# Mutations in a minibinder designed against a cyanobacterial single-stranded DNA-binding protein

The target was the single-stranded DNA-binding protein of Cyanobacteriota, from a family that protects exposed DNA during replication and repair. The site lay mainly on its β-strands and their connecting loops.

Target sequence: MGLNVVHLVGRVGGDPEVRYFESGSVKCRLTLAVNRPSKDDQPDWFNLEIWGKTAQVAADYVRKGTLLGIKGSLKFDRWQDRNTGVDRSSPIILVERMDILSSKRDTDPNAVPAGYVPEI

Starting binder, 76 residues: EYIIRQDGRKVTFDEKMEETREWLRKRGMTAQQMADAVESGKAPLDDAMEFMHDLWNARLLNPKLSEEDIIRELDQ

The two are predicted to dock like this:
Amino acid sequence: MGLNVVHLVGRVGGDPEVRYFESGSVKCRLTLAVNRPSKDDQPDWFNLEIWGKTAQVAADYVRKGTLLGIKGSLKFDRWQDRNTGVDRSSPIILVERMDILSSKRDTDPNAVPAGYVPEI
Amino acid sequence: EYIIRQDGRKVTFDEKMEETREWLRKRGMTAQQMADAVESGKAPLDDAMEFMHDLWNARLLNPKLSEEDIIRELDQ
């Protein structure tokens, strides 16, 4: 079993949406904006996938702009392009642990400068 | 099948797609144009946050569609 660990801190891109499966499983998908070293650069965008109890906690407490710390693993969503047949992949962060570093009230991103998320 | 938003509202895939199309229409942009603007860093941050979130969550109900598939579907 290999080492696969990602730690990220960033701002959530939008309010959570949750899917419930017939199995009883709960799934939530969030985007996370992580600032680059230069404040003039746009952030890096990460796709988070969250399951189970953690997904329900996200649904209840996370909002657009929430400062979120996560520990997870990097997996790749893989497919074949429907038009060209070329193999494609994109990274997904499978969240294992989540820390909400701001309150619900702190998720109001008023006056956010263009190209920069609030101080992380 | 549907997703549930924090206000308890149930939203289908088709409803999510139409919401995003209207969001784009109000900005006078195609989904491909917005995607390009986000990639190049030219989109306003709030728009980039909303669009990237909408793309990722559209796939919550249709996980076999890629981001590119969603963009094409939005611009059909």

All binding outcomes were judged from the interfaces of predicted structures, so both structures and outcomes were computed rather than measured. Each mutant was made from, and compared with, the best design up to that point, called the parent sequence.

## 1. Ile4 to Gln and Arg5 to Glu

Predicted affinity for the mutant combining Ile4 to Gln and Arg5 to Glu went down sharply. In the binder's first strand, Ile4 had paired its backbone with target Val18 and rested against Tyr20, while Arg5 had formed a salt bridge with target Glu17. The mutant could not be placed reliably on the target. Charge repulsion from Glu17 was a plausible cause, although the two mutations were not separated.

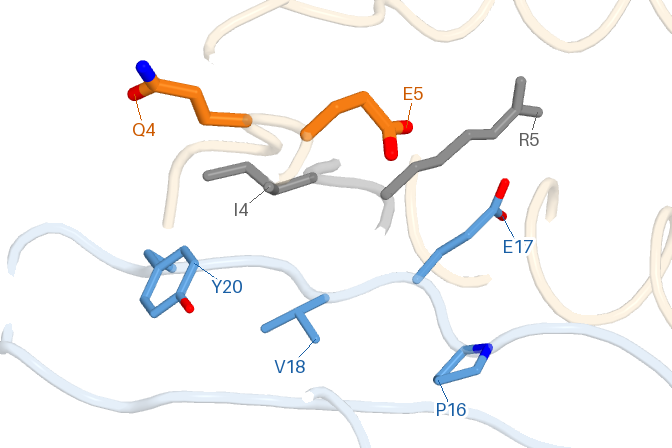
Ile4 to Gln and Arg5 to Glu overlaid on the parent pose near target Glu17, Val18 and Tyr20, with old side chains gray, new ones orange and target residues blue. Dashes in these pictures mark polar contacts in a single prediction; some don't hold up in repeat predictions, and the text doesn't count them.

## 2. Trp56 to Asp and Glu68 to Gln

With Trp56 to Asp and Glu68 to Gln, modelled affinity was severely compromised. Trp56, in binder helix 3, had packed against target Arg29, Leu30, Thr31, Asn47, Leu48 and Ile92, hydrogen bonding to the Leu30 and Leu48 backbones. Glu68, in helix 4, had paired with target Arg88. No dependable binding mode emerged. A small, charged aspartate probably could not replace the indole ring, but neutralizing Glu68 may also have contributed.

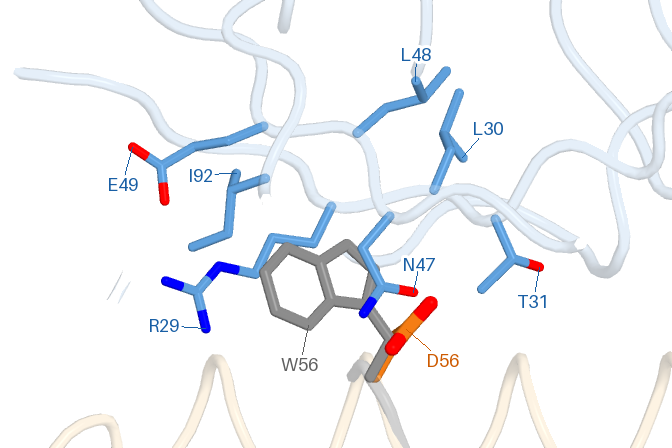
Trp56 to Asp overlaid on the parent pose among target Arg29, Leu30, Thr31, Asn47, Leu48 and Ile92.

## 3. Asp69 to Phe

Changing Asp69 to Phe was predicted to leave a much weaker binder. This helix 4 residue had only grazed target Arg82, yet the mutant's position on the target became uncertain. So marginal a contact did not explain the loss.

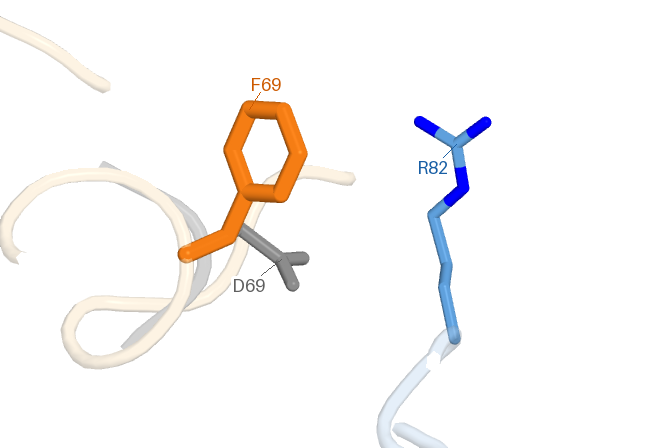
Asp69 to Phe beside target Arg82.

## 4. Glu68 to Gly

The computed effect of Glu68 to Gly on binding was negative. The glutamate had formed a salt bridge with target Arg88 while lying near the like-charged Asp81. Glycine could make no such bridge and may have loosened helix 4, though the modelled complex was too uncertain to confirm this.

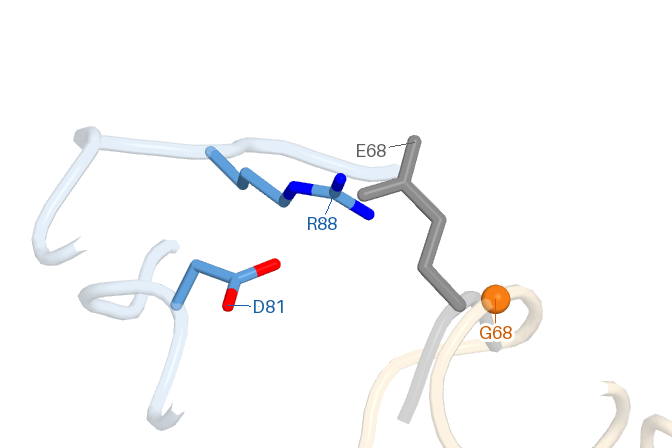
Glu68 to Gly near target Asp81 and Arg88.

## 5. Ala43 to Ser and Leu45 to Phe

Predicted affinity fell steeply with Ala43 to Ser and Leu45 to Phe. Binder loop residue Ala43 had made no consistent contact, whereas Leu45 in helix 3 had lain against target Pro43 and Trp45. The mutant had no well-defined placement. The larger ring may have fitted poorly there, but an effect of serine on the loop could not be excluded.

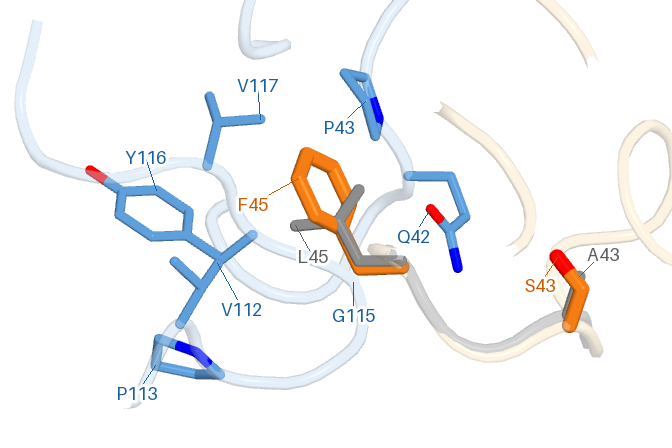
Leu45 to Phe and Ala43 to Ser overlaid on the parent pose, with target Gln42, Pro43, Val112 and Tyr116.

## 6. Met49 to Asp

Expected affinity was heavily compromised by Met49 to Asp. From helix 3, the methionine had reached target Gly13, Trp45 and Lys64, and no reliable complex was obtained without it. Aspartate was probably too short and polar to preserve this packing, even with a lysine nearby.

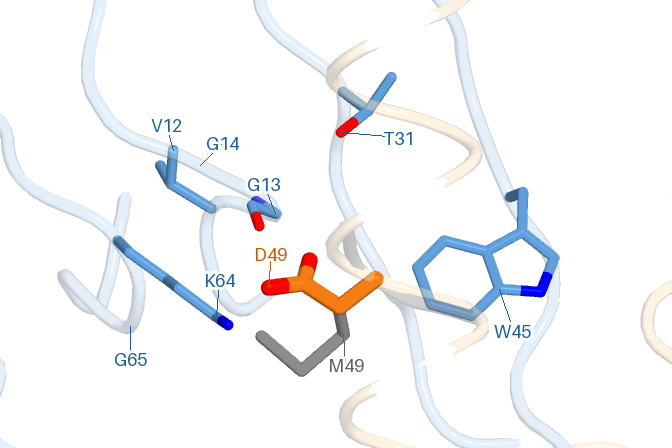
Met49 to Asp overlaid on the parent pose near target Gly13, Trp45 and Lys64.

## 7. Ile3 to Phe

Swapping Ile3 to Phe gave a weaker predicted binder. The isoleucine had packed against target Glu17 and Val18, just beside the backbone pairing of the binder's first strand. The mutant's contacts could not be assigned with confidence. A compact, β-branched side chain may have suited this strand better than an aromatic ring.

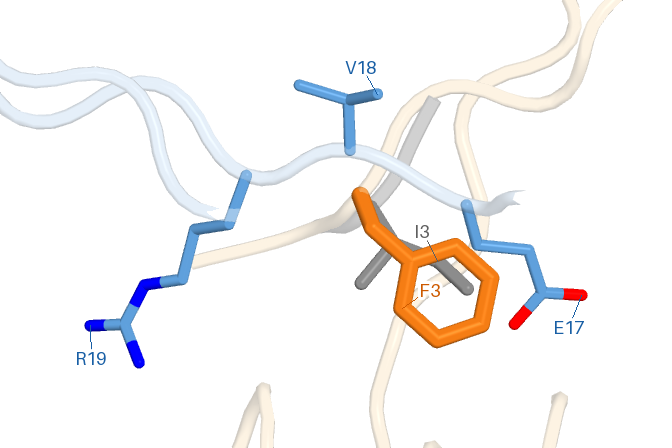
Ile3 to Phe beside target Glu17, Val18 and Arg19.

## 8. Asp69 to Pro

The effect of Asp69 to Pro on modelled binding was strongly negative. The binding mode again became uncertain, which the aspartate's faint contact with target Arg82 did not explain. Proline can disrupt a helix, but phenylalanine had also been costly, so aspartate may have supported the local structure of helix 4.

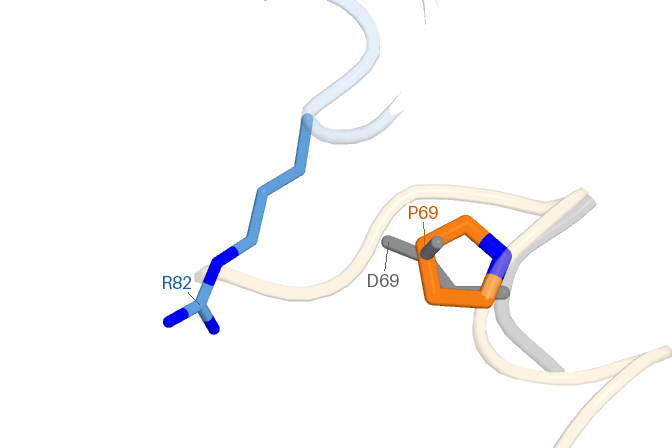
Asp69 to Pro beside target Arg82.

## 9. Ile3 to Phe and Leu60 to Lys

Predicted affinity dropped greatly for Ile3 to Phe combined with Leu60 to Lys. Ile3 had contacted target Glu17 and Val18. Leu60, in helix 3, had nestled among target Val18, Arg19, Lys27 and Arg29, with a backbone hydrogen bond to Arg19. No trustworthy arrangement was found for the mutant. The loss exceeded that of Ile3 to Phe alone, suggesting an added penalty for placing lysine among basic residues.

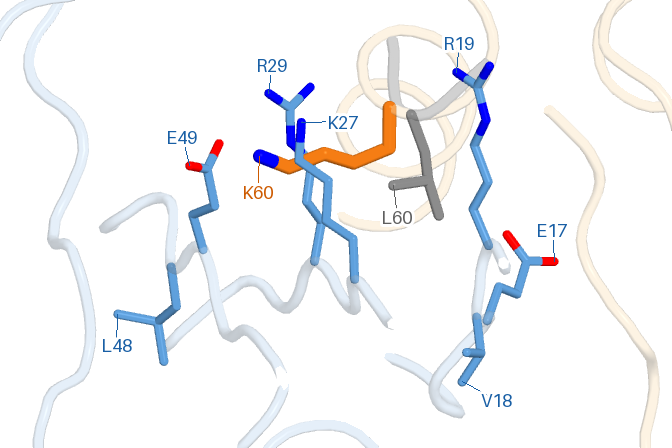
Leu60 to Lys overlaid on the parent pose among target Val18, Arg19, Lys27 and Arg29.

## 10. Asn57 to Trp

Computed affinity was badly compromised by Asn57 to Trp. The helix 3 asparagine had fitted against target Glu17 and Arg29 and hydrogen bonded to the Arg29 backbone. The mutant lacked a clear binding orientation, plausibly because tryptophan was too bulky and could not reproduce that bond.

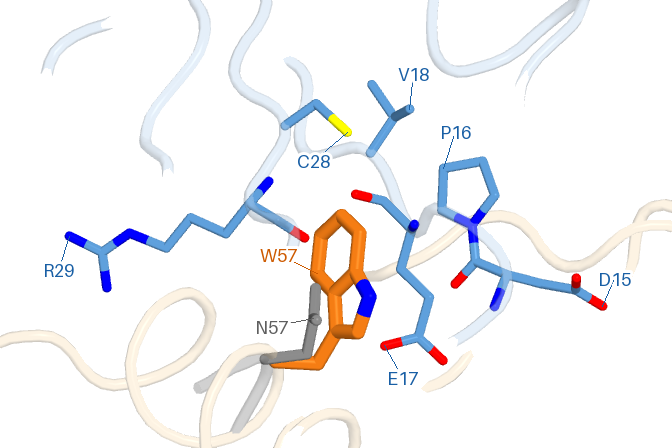
Asn57 to Trp overlaid on the parent pose near target Glu17, Cys28 and Arg29.

## 11. Leu65 to Glu

Mutating Leu65 to Glu was expected to leave a weaker binder. The leucine, in the loop before helix 4, had only brushed target Arg82. Although glutamate offered a complementary charge, the complex was not reliably modelled, and the contacts gave no reason for the decline.

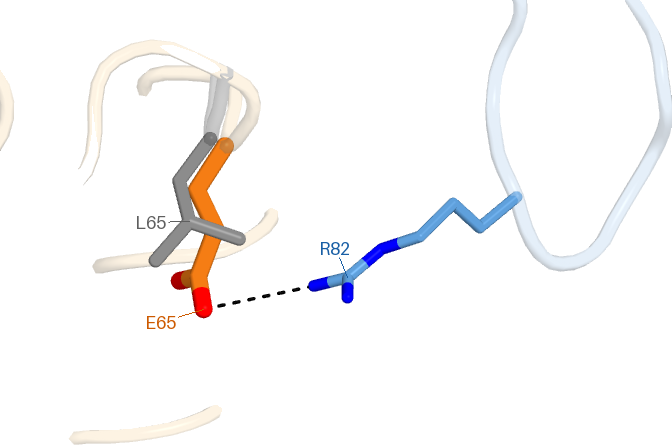
Leu65 to Glu near target Arg82.

## 12. Glu68 to Trp

Glu68 to Trp had a negative effect on predicted binding. The new ring's contacts remained unresolved. Very small and very large replacements had now both fared worse, suggesting that the glutamate's salt bridge to target Arg88 outweighed any repulsion from Asp81. The starting design remained the parent sequence.

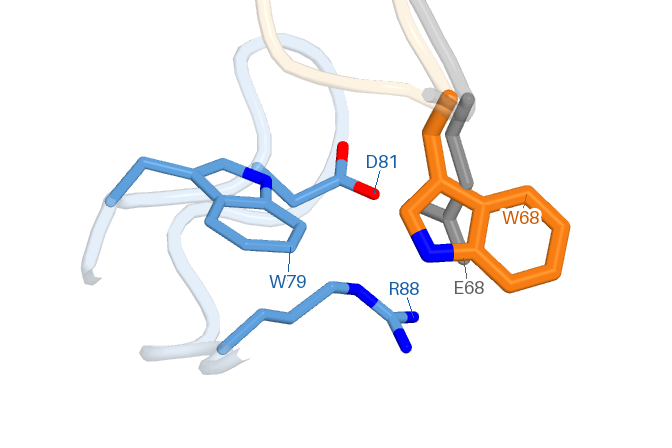
Glu68 to Trp near target Trp79, Asp81 and Arg88.

## 13. Met52 to Arg

Predicted affinity for the Met52 to Arg mutant went up. Both side chains packed against target Trp45 from helix 3. Arginine retained a long, flexible stem and added a guanidinium group, which may have allowed a cation–π interaction with the indole. This mutant became the parent sequence.

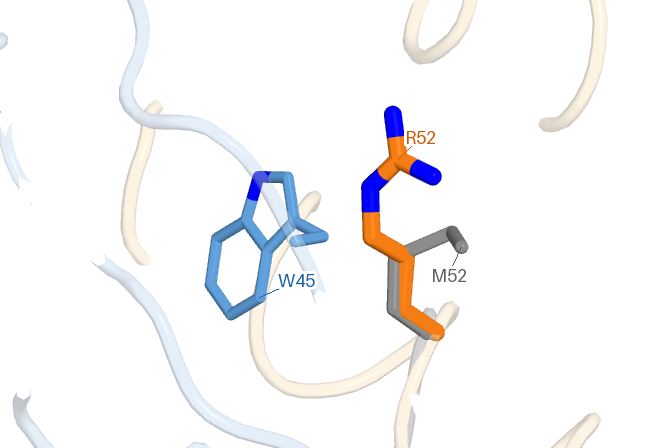
Met52 to Arg beside target Trp45.

## 14. Ala48 to Thr

Modelled affinity improved with Ala48 to Thr. Ala48, one helical turn from Arg52, had touched target Trp45 in the starting design but made no consistent contact in the current parent sequence. Threonine packed against that ring, probably because of its extra bulk. The mutation was carried forward with Arg52.

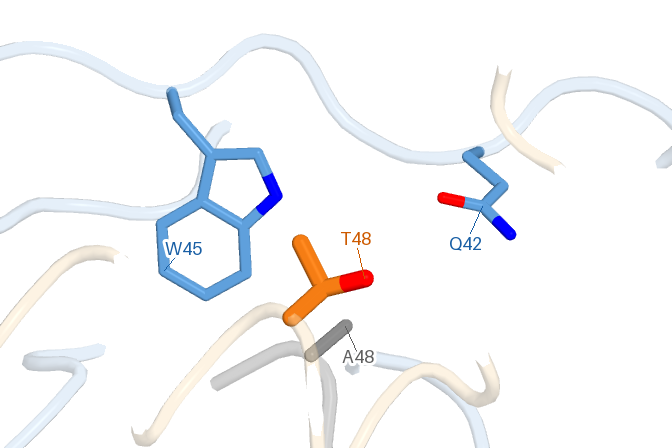
Ala48 to Thr near target Gln42 and Trp45.

## 15. Ile4 to Val and Trp23 to Phe

Introducing Ile4 to Val and Trp23 to Phe gave a stronger predicted binder. Valine preserved the backbone pairing with target Val18 and the contact with Tyr20. Binder position 23, in helix 1, had no persistent target contact before or after, and binder Glu50 lost its salt bridge to target Lys64. These contacts did not account for the gain, and neither mutation could be credited alone. Both entered the parent sequence.

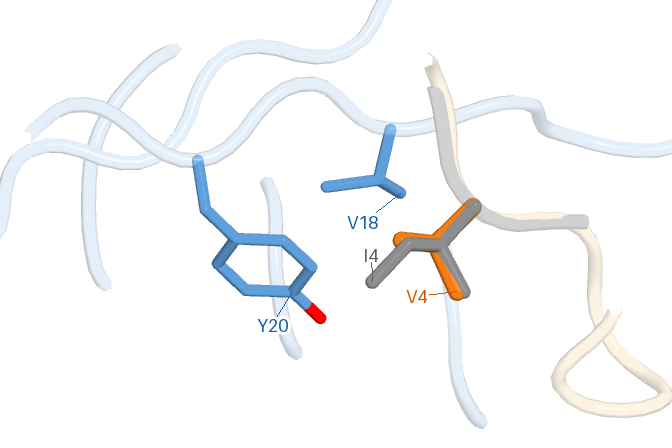
Ile4 to Val beside target Val18 and Tyr20.

## 16. Lys64 to Glu

The computed effect of changing binder Lys64 to Glu was essentially neutral. Neither residue at this loop position engaged the target consistently. A salt bridge that binder Asp69 had by now formed with target Arg82 disappeared, suggesting that it contributed little. The parent sequence was kept.

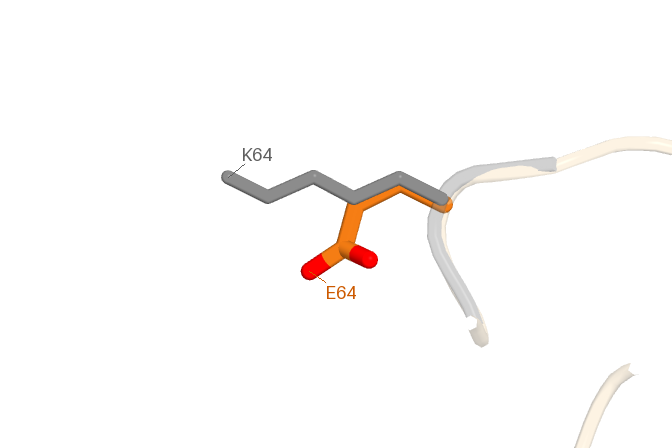
Binder Lys64 to Glu, with no target residue close enough to be drawn.

## 17. Leu60 to His

Predicted affinity went down for Leu60 to His. Histidine kept the leucine's contacts with target Val18, Arg19, Lys27 and Arg29 and added Cys28. However, binder Arg59 lost its backbone hydrogen bond to target Arg29, along with their like-charge proximity, and binder Glu68 no longer lay against target Trp79. The more polar ring may have shifted the binder's seating. Leucine was retained.

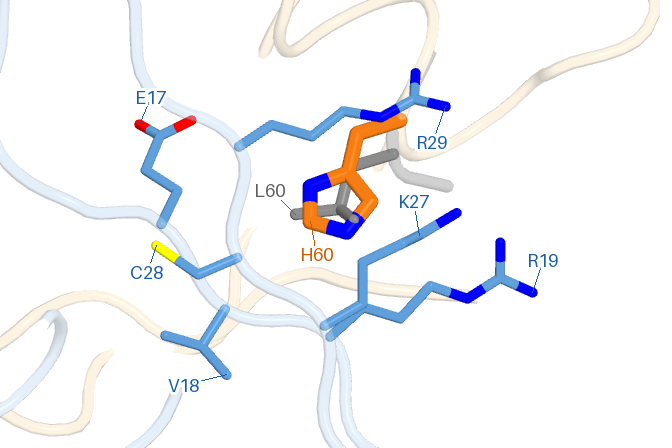
Leu60 to His among target Val18, Arg19, Lys27, Cys28 and Arg29.

## 18. Arg52 to Phe

Expected affinity was severely compromised by Arg52 to Phe. Phenylalanine still contacted target Trp45, and binder Leu45 gained a contact with target Val112, but binder Arg72 lost its salt bridge to target Asp81. Since methionine, arginine and phenylalanine all reached Trp45, arginine's advantage probably came from its charge or geometry. The mutation was not adopted.

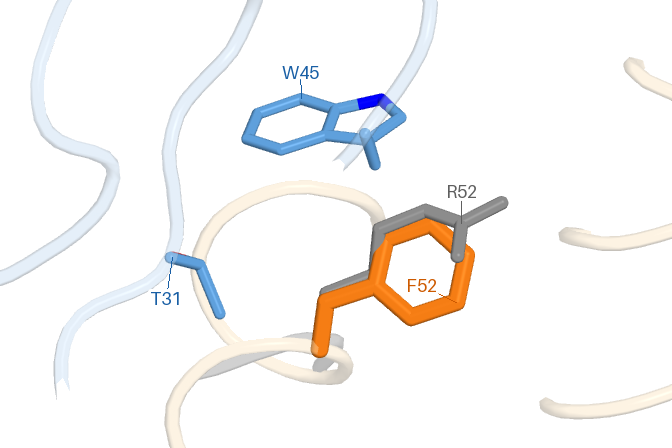
Arg52 to Phe near target Thr31 and Trp45.

## The final design and the target's preferences

The best design was mutant 15, carrying Ile4 to Val, Trp23 to Phe, Ala48 to Thr and Met52 to Arg. Its predicted binding was far better than that of the starting design, and its interface was modelled with confidence.

Final sequence: EYIVRQDGRKVTFDEKMEETREFLRKRGMTAQQMADAVESGKAPLDDTMEFRHDLWNARLLNPKLSEEDIIRELDQ

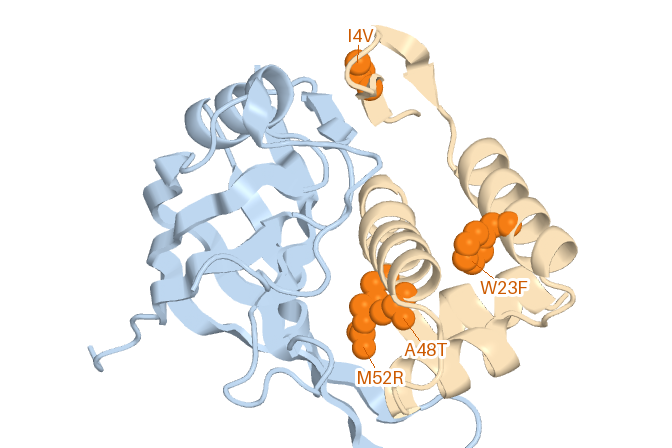
The whole final complex, with the target pale blue, the binder pale orange and the side chains that differ from the start as orange spheres.

The predictions favored a binder strand paired with target Val18, with β-branched residues at positions 3 and 4 and Arg5 facing target Glu17. Along helix 3, they favored Leu45 against target Pro43, and Thr48, Met49 and Arg52 around target Trp45, where both gains traceable to single mutations arose. Further along that helix, the preferred design kept the large ring of Trp56 on the target's strands, the small polar Asn57 bonded to the target's Arg29 backbone, and the aliphatic Leu60. In helix 4, acidic residues were preferred at positions 68 and 69, near target Arg88 and Arg82.

The predictions argued against aromatic replacements at binder positions 3, 52 and 57, acidic ones at 49 and 65, and histidine or, probably, lysine at 60. Gln4, Glu5, Phe45 and Asp56 also appeared unfavorable in the binder, although each was examined only alongside another mutation.